Shaping a Nanobody Against a Fusarium Protein

The target is a protein encoded on chromosome 4 of a fungus in the Fusarium sambucinum species complex. Its sequence, possibly a single domain, is: MYTAPGILTLTGSNRMTLTFIIDDVHFTLTGNINPAMPPFKANQVILTYNNVHELSSTVSFEGQIGPNNFKLNLENGVTAEGYLDFPISPASRISGSGTWSQN

The site consists mostly of beta strands, which present both nonpolar and polar side chains. The binder is a 121-residue nanobody with this starting sequence: EVQLVESGGGVVQPGGSLRLSCAASGFPSPPFLMYWYRQAAGIERELIASINSDGRPLYVDSVKGRFTISRDNSENTMYLQMNSLRAEDTGLYYCAAMSWSTVRDRPKLYWGQGTLVTVSS

Predicted structure:
């Protein structure tokens, strides 16, 4: 089991981007959430994964956002969790899908 | 030139304590996010704690309750207080910082050289 640092942003009402750094490579998950939420950021995120190959292709996820933290669970067992930069109330249960890319 | 310098490593008995320091210099502005990593022999480096500019810590489960990350913005220095040390805490401890430059630049991790912690009787 490995961990990596990252950030999470939600722009507009539903566009989510997670970026993680592993061995100087940026692994980015870009996708959409439902239901829509106000924009938010989390600059202090920990990704937990077992194999770097899990950070590829299109995946679905579910999670909870707010009031002070968030947790996302990807269908393949990868998780991302951290603190929101600013609280969001009430907490929202979300789901979605996204696609990994590397830089 | 960006520089991160760790210190405070050493040999300590099980149950003992150590306090690590990481002095940061050469950043255009104080790093927003700083991290402690550790690396045991034969294992990849693992992130164990992070701290933001406001001093908000985040820990992985293996060190919660035993380790405390902190920072002193006036000295541009980050600390790791390690208590109740165990043999499995032996390893090379690295400081890292995430830097942002321009809108077009991606964030990058900068690394120190590491400081060795050995927990043995």
């Amino acid at each position: 089991m490995y961990t990596a640092p990252g950030i999470l942003t939600l722009t507009g009402s539903n566009r989510m981007t997670l970026t993680f750094i592993i061995d100087d490579v940026h692994f980015t998950l870009t996708g959409n959430i439902n239901p829509a939420m106000p924009p938010f950021k989390a600059n202090q995120v920990i990704l937990t994964y077992n194999n770097v190959h899990e950070l590829s292709s299109t995946v679905s996820f579910e999670g909870q956002i707010g009031p002070n933290n968030f947790k996302l669970n990807l269908e393949n067992g990868v998780t991302a969790e951290g603190y929101l930069d600013f609280p969001i109330s009430p907490a929202s249960r979300i789901s979605g899908s996204g696609t990994w890319s590397q830089n | 030139e960006v520089q991160l310098v760790e210190s405070g490593g050493g040999v300590v008995q099980p149950g003992g304590s150590l306090r690590l320091s990481c002095a940061a210099s050469g950043f255009p502005s104080p790093p927003f996010l700083m991290y402690w990593y550790r690396q045991a022999a034969g294992i990849e480096r693992e992130l164990i704690a992070s701290i933001n500019s406001d001093g908000r810590p985040l820990y992985v489960d293996s060190v919660k309750g035993r380790f405390t990350i902190s920072r002193d913005n006036s000295e541009n220095t980050m600390y790791l207080q390690m208590n109740s040390l165990r043999a499995e805490d032996t390893g090379l401890y690295y400081c890292a910082a995430m830097s942002w430059s321009t809108v077009r630049d991606r964030p990058k991790l900068y690394w120190g050289q590491g400081t060795l912690v050995t927990v043995s009787s």

Numbering is sequential along each chain and follows no antibody scheme. Initially, the binder's CDR1 loop lies against target Pro5, Asn43 and Gln44, CDR2 against target Gln44, Ile46 and Tyr83, and CDR3 against target Ile7, Ile21 and His26. Each candidate adds mutations to the current lead, the best binder design so far. All structures and outcomes here are computed, so read every effect on binding as a prediction.

The first candidate is Leu33→Gln + Leu58→Trp. In CDR1, Leu33 rests against target Asn43 and Gln44, while in CDR2, Leu58 meets target Gln44, Ile46 and Tyr83. Think of this pair as a large downgrade to predicted binding. No reliable complex emerges. Tryptophan may be too bulky for the leucine's space, although either mutation could be responsible.

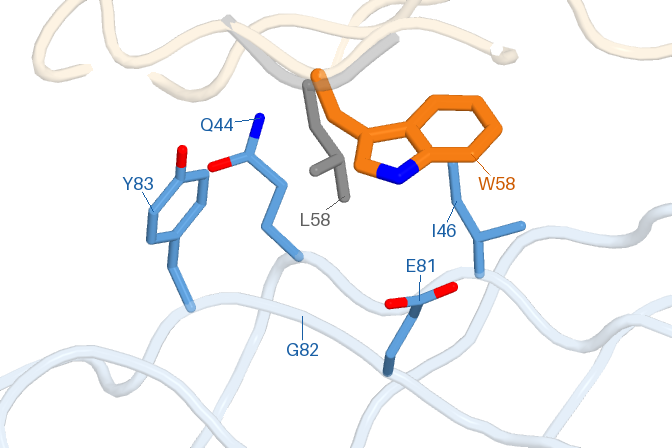
Leu58→Trp overlaid on the starting pose near target Gln44, Ile46 and Tyr83, with the old side chain gray, the new one orange and target residues blue. Only one of the repeated predictions is pictured each time, with dashes for its possible hydrogen bonds; the description keeps to bonds found in a majority of the models.

Pro57→Ala + Leu58→Arg changes the same leucine and its neighbor, which grazes target Gln44 and Tyr83. With both in place, the binder is predicted to underperform the current lead badly. Its position on the target becomes uncertain, perhaps because charged arginine suits a nonpolar patch poorly.

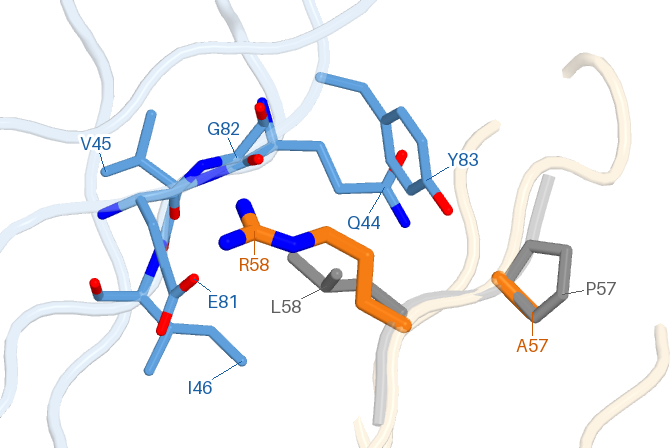
Pro57→Ala + Leu58→Arg overlaid near target Gln44, Ile46 and Tyr83.

Leu33→Phe + Leu109→Asp alters the CDR1 contact with target Asn43 and Gln44 and a CDR3 contact with target Ile21. Introduced into the current lead, the pair produces a large loss in computed binding. No dependable arrangement is found. Crowding by phenylalanine and a charge beside the target isoleucine are both plausible causes.

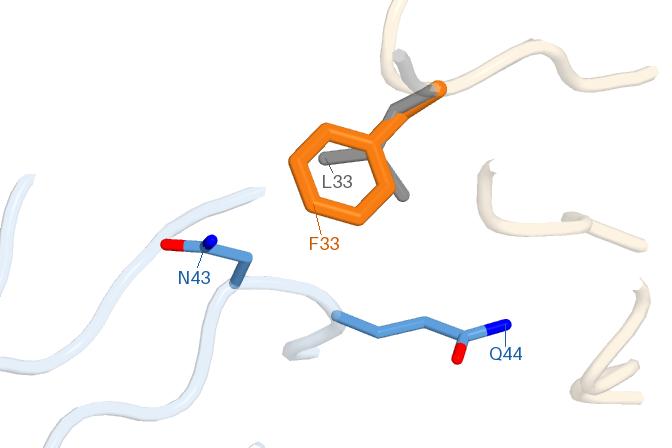
Leu33→Phe overlaid near target Asn43 and Gln44.

In Asn52→Gly + Arg106→Leu, the outgoing CDR2 asparagine brushes target Gln44, and the CDR3 arginine lies against target His26. When binding is modeled, the result is a gain over the current lead, and both mutations are kept. The new residues make similar contacts. Elsewhere, binder Pro57 gains a backbone hydrogen bond to target Tyr83, while framework Tyr37 and Leu47 lose their packing with target Pro5. Glycine may let CDR2 settle differently, but the two contributions cannot be separated.

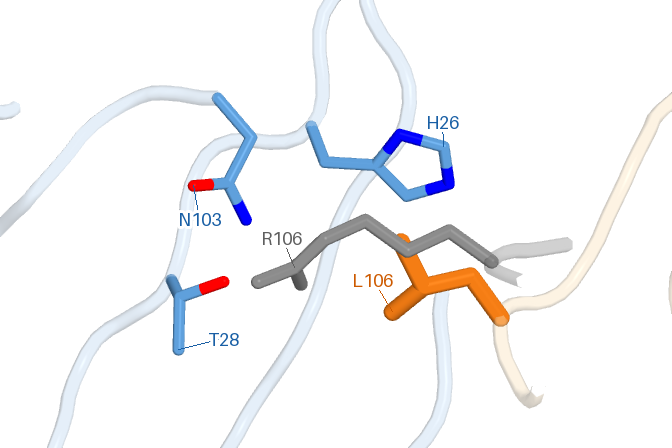
Arg106→Leu beside target His26, Thr28 and Asn103.

Ile51→Thr + Pro57→Met replaces a CDR2 isoleucine that skims target Gln44 and the proline bonded to target Tyr83. In the modeled complex, this variant binds less favorably than the current lead. Both contacts persist and binder Leu47 regains target Pro5, but framework Glu44 now approaches target Asp23. Repulsion between these acids might contribute.

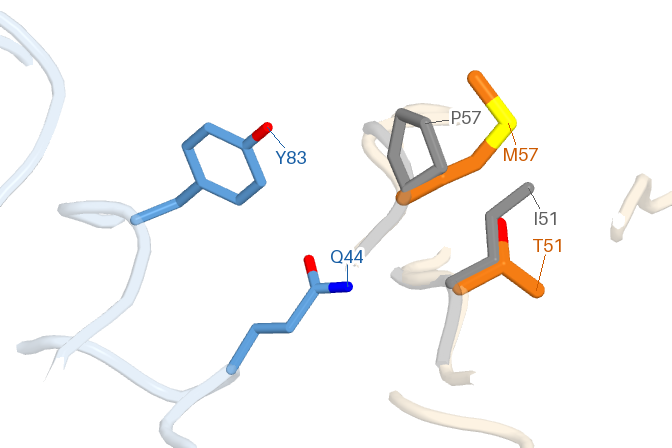
Ile51→Thr + Pro57→Met beside target Gln44 and Tyr83.

Leu33→Gln + Pro57→Ala revisits the leucine against target Asn43 and Gln44 and the proline beside target Tyr83. Think of this combination as an upgrade to predicted binding, which makes it the current lead. Gln33 keeps the packing and adds a hydrogen bond to the backbone of target Asn43. Ala57 retains its backbone bond, and binder Met98 gains contact with target Ile21. Glutamine's amide plausibly suits this polar spot, and the first candidate's loss now points toward Trp58.

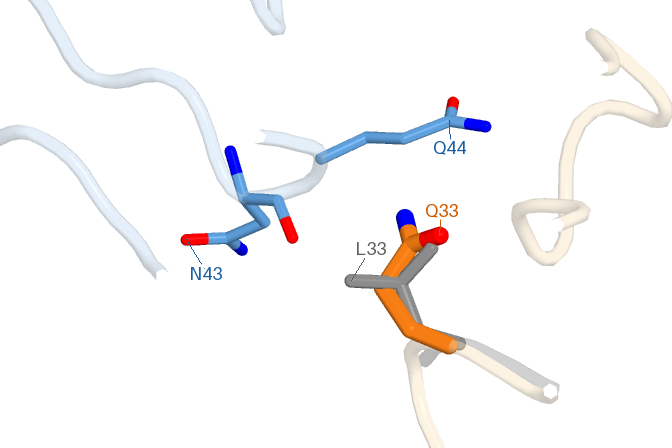
Leu33→Gln beside target Asn43 and Gln44.

Ser50→Arg + Leu58→Ser exchanges a CDR2 serine hydrogen-bonded to target Gln44 and the leucine covering target Gln44, Ile46 and Tyr83. With these in place, the binder is expected to fall far below the current lead. No convincing complex forms. Arginine may crowd the interface, while serine may leave the leucine's space unfilled.

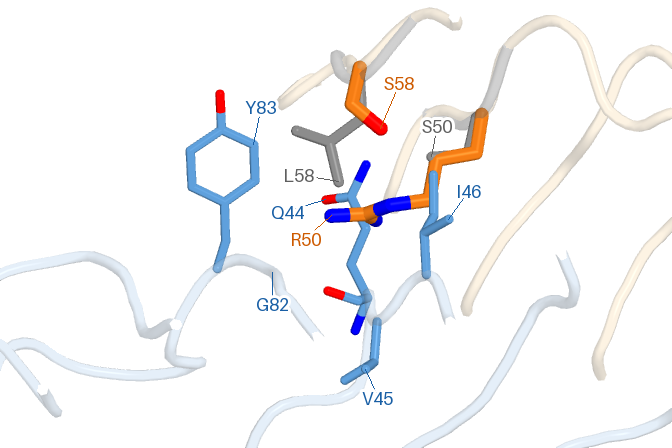
Ser50→Arg + Leu58→Ser overlaid near target Gln44, Ile46 and Tyr83.

Leu58→Val + Leu109→Ala shortens that same CDR2 leucine and the CDR3 leucine on target Ile21. Introduced into the current lead, these mutations produce a steep loss in predicted binding. The binder cannot be placed reliably, suggesting that at least one position needs reach as well as nonpolar character.

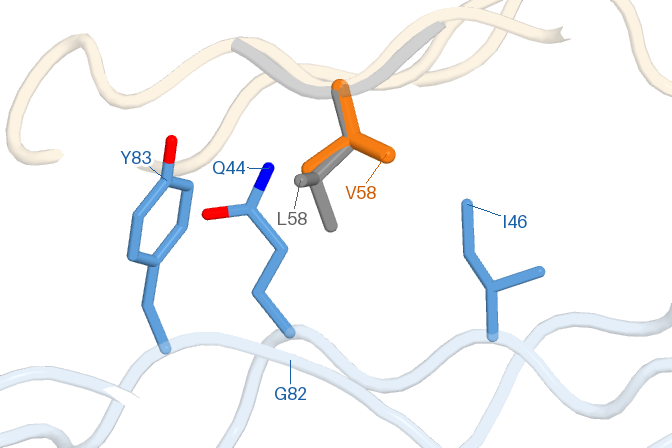
Leu58→Val overlaid near target Gln44, Ile46 and Tyr83.

Gly52→Leu + Ala57→Leu enlarges two CDR2 residues, one grazing target Gln44 and the other bonded through its backbone to target Tyr83. Binding is computed, and the result is a large loss relative to the current lead. No clear pose emerges, possibly because the loop lacks room for the added bulk.

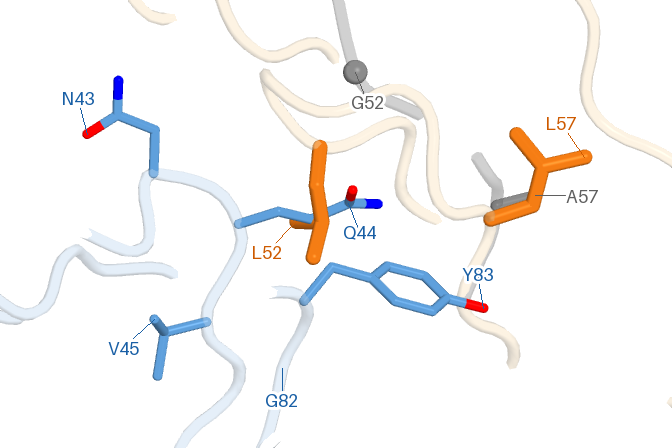
Gly52→Leu + Ala57→Leu overlaid near target Asn43, Gln44 and Tyr83.

Leu106→Val trims the CDR3 residue resting on target His26. In simulations, the variant binds about as favorably as the current lead, which is retained. Val106 hardly reaches the histidine, and binder Glu44 nears target Asp23. However, binder Leu47 regains target Pro5, and binder Ser50 recovers a backbone bond to target Gln44. These shifts may cancel, or packing at position 106 may matter little.

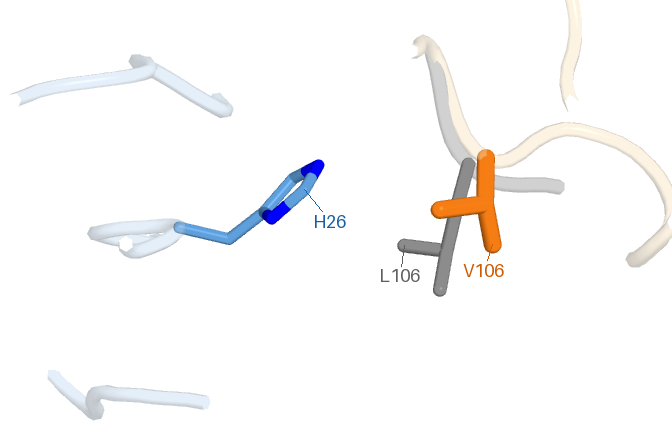
Leu106→Val beside target His26.

Gln33→Tyr + Trp100→Arg replaces the glutamine bonded to target Asn43 and the CDR3 tryptophan lying on target Ile7. Think of the pair as a severe downgrade to modeled binding. The complex is too uncertain to inspect, but tyrosine may fit the glutamine's space poorly, and arginine offers isoleucine a charged group in place of a broad ring.

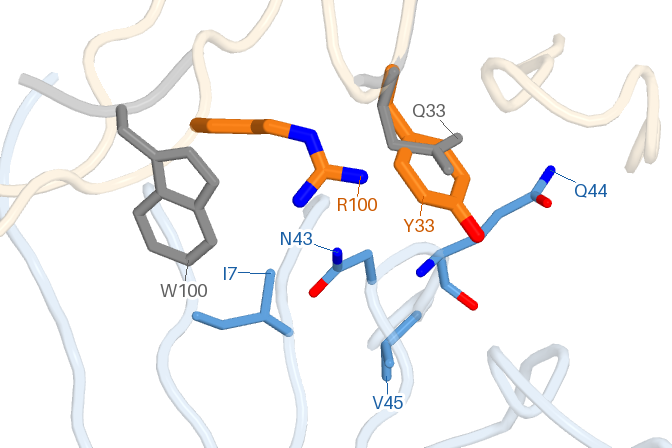
Gln33→Tyr + Trp100→Arg overlaid near target Ile7, Asn43 and Gln44.

Leu58→Val + Met98→Asp changes the leucine on target Gln44, Ile46 and Tyr83 and a CDR3 methionine on target Pro5 and Ile21. With both in place, the binder is predicted to trail the current lead by far. It finds no dependable pose, perhaps because two nonpolar contacts are weakened together.

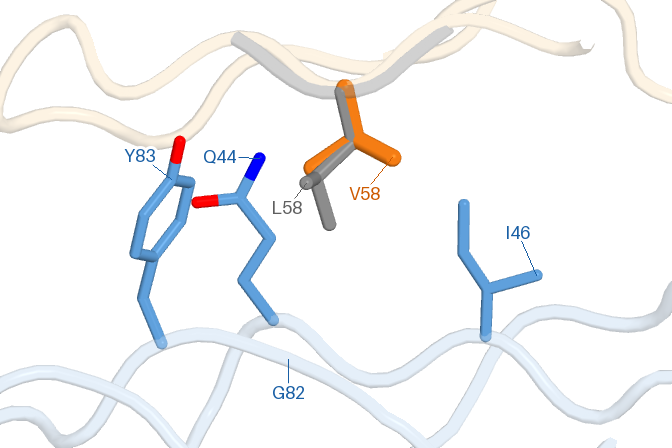
Leu58→Val overlaid near target Ile46, Gly82 and Tyr83.

Ser50→Arg + Leu106→Val alters the serine bonded to target Gln44 and the leucine against target His26. Introduced into the current lead, the pair produces a large predicted loss in binding, with no trustworthy pose. Because Val106 alone is roughly neutral, Arg50 is the likely cause, presumably being too large for the serine's place.

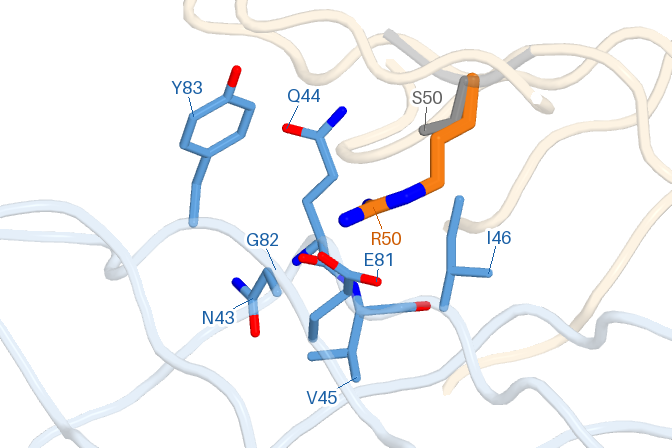
Ser50→Arg overlaid near target Gln44, Ile46 and Tyr83.

Gly52→Asn + Leu58→Tyr restores asparagine where glycine skims target Gln44 and puts a ring where leucine meets target Gln44, Ile46 and Tyr83. When binding is modeled, the result is a heavy loss relative to the current lead. The pose is unresolved. Since the starting design accommodates Asn52, suspicion falls mainly on the bulky tyrosine.

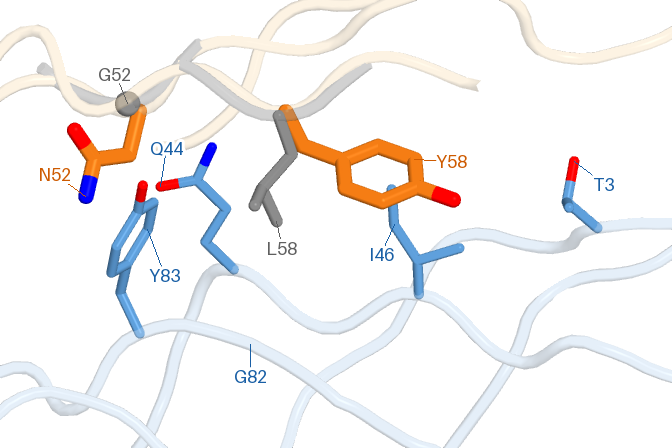
Gly52→Asn + Leu58→Tyr overlaid near target Gln44, Ile46 and Tyr83.

Gly52→Asn + Leu58→Lys changes the same two contacts. In simulations, this variant binds far less favorably than the current lead, again without a reliable pose. Lysine has a hydrocarbon stem, but it lacks leucine's branch, and its charged tip is probably costly to bury.

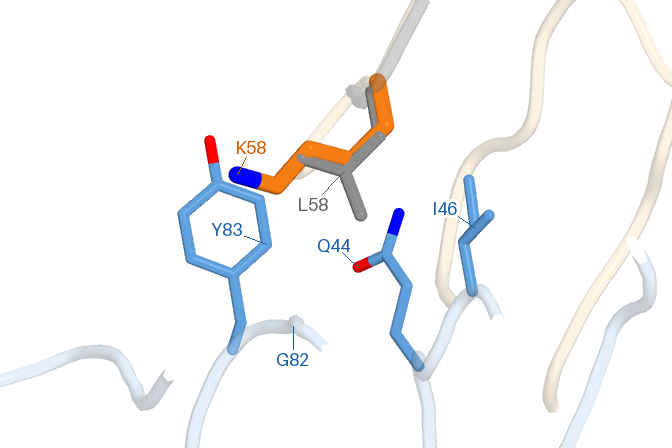
Leu58→Lys overlaid near target Gln44, Ile46 and Tyr83.

Tyr35→Val removes a CDR1 ring that presses against target Pro5. Think of this mutation as an upgrade to predicted binding, and it is carried forward. Val35 scarcely reaches the proline, but binder Leu47 now packs there, and binder Ser50 regains its backbone bond to target Gln44. Binder Gln33 loses packing with target Asn43 but adds a hydrogen bond to the backbone of target Gly6. The smaller side chain may let its neighbors seat more closely.

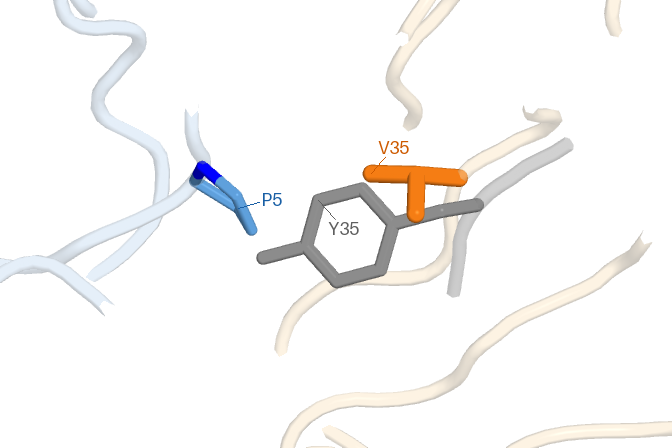
Tyr35→Val beside target Pro5.

Ile51→Ala + Arg56→Trp lies within CDR2. Ile51 grazes target Gln44, whereas Arg56 leans on target Tyr83, makes a backbone bond to target Gln44 and hydrogen-bonds to the backbones of target Asn68 and Leu84. With the pair in place, the binder is predicted to underperform the current lead greatly. Ala51 still brushes the glutamine, and Trp56 keeps the packing and the backbone bond. The bonds to target Asn68 and Leu84 vanish, as does the one from binder Ala57 to target Tyr83. Tryptophan probably cannot replace arginine's far-reaching hydrogen-bond donors.

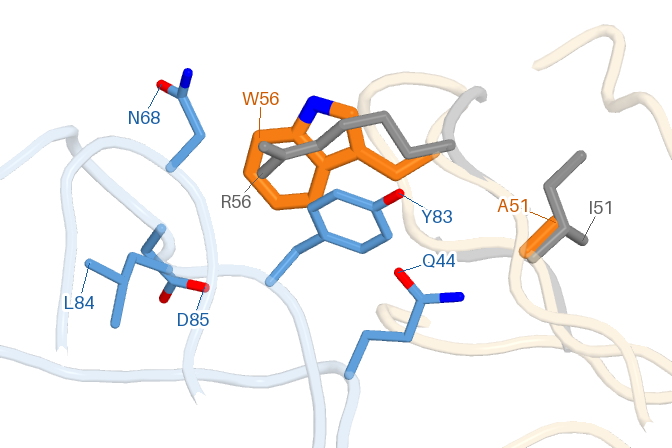
Ile51→Ala + Arg56→Trp beside target Gln44, Asn68, Tyr83 and Leu84.

Asp54→Tyr + Leu109→Phe replaces a CDR2 aspartate just touching target Gln44 and the leucine against target Pro5 and Ile21. Introduced into the current lead, the pair produces a large loss in computed binding. Tyr54 makes no consistent contact, Phe109 keeps the leucine's partners, and binder Arg56 loses its bond to target Asn68. These modest changes do not fully explain the drop.

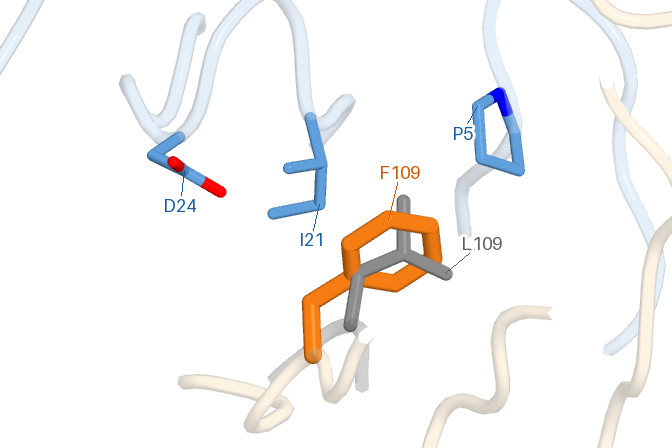
Leu109→Phe beside target Pro5, Ile21 and Asp24.

Val35→Leu + Arg56→Leu enlarges the residue skimming target Pro5 and removes the arginine engaging target Gln44, Asn68, Tyr83 and Leu84. Binding is computed, and the result falls far short of the current lead. No reliable complex emerges. Leucine's side chain cannot make arginine's hydrogen bonds, and added bulk at position 35 may also interfere.

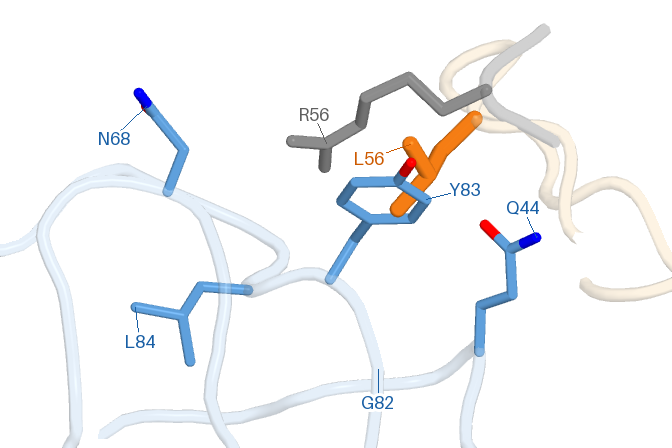
Arg56→Leu overlaid near target Asn68, Tyr83 and Leu84.

The best design overall carries Leu33→Gln + Tyr35→Val + Asn52→Gly + Pro57→Ala + Arg106→Leu. It is predicted to bind far better than the starting nanobody, and its interface is modeled with confidence. Its sequence is: EVQLVESGGGVVQPGGSLRLSCAASGFPSPPFQMVWYRQAAGIERELIASIGSDGRALYVDSVKGRFTISRDNSENTMYLQMNSLRAEDTGLYYCAAMSWSTVRDLPKLYWGQGTLVTVSS

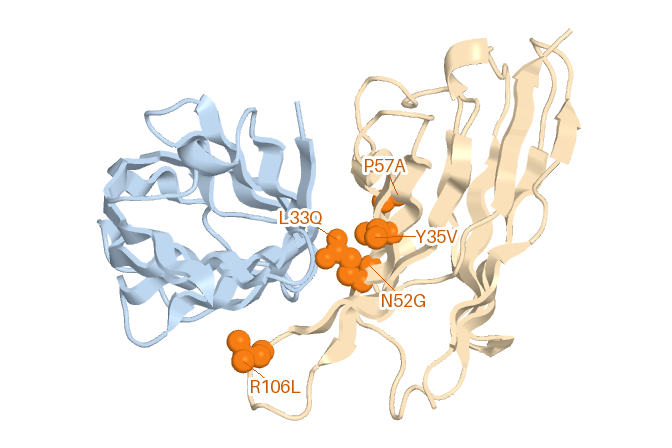
The final complex, with the target pale blue, the binder pale orange and the mutated side chains as orange spheres.

Against this target, the predictions favor hydrogen bonds to the target backbone, supported by closely fitted nonpolar packing. In CDR2, they favor a small polar Ser50 against target Gln44, Arg56 reaching target Asn68 and Leu84, and compact residues at 52 and 57. They also favor Leu58 beside target Gln44 and Tyr83: every candidate with a smaller, aromatic or charged residue there fares far worse, although each carries a second mutation.

In CDR1, the models prefer a glutamine amide at 33, bonding to target Gly6 and Asn43, and a small valine at 35, the only gain traced to a single mutation. In CDR3, they favor nonpolar Met98, Trp100, Pro107 and Leu109 across target Pro5, Ile7 and Ile21, while position 106 accepts leucine or valine. They argue against adding charge to these nonpolar contacts, placing bulky side chains at 33, 50, 52 or 57, and giving up the hydrogen bonds of binder Arg56.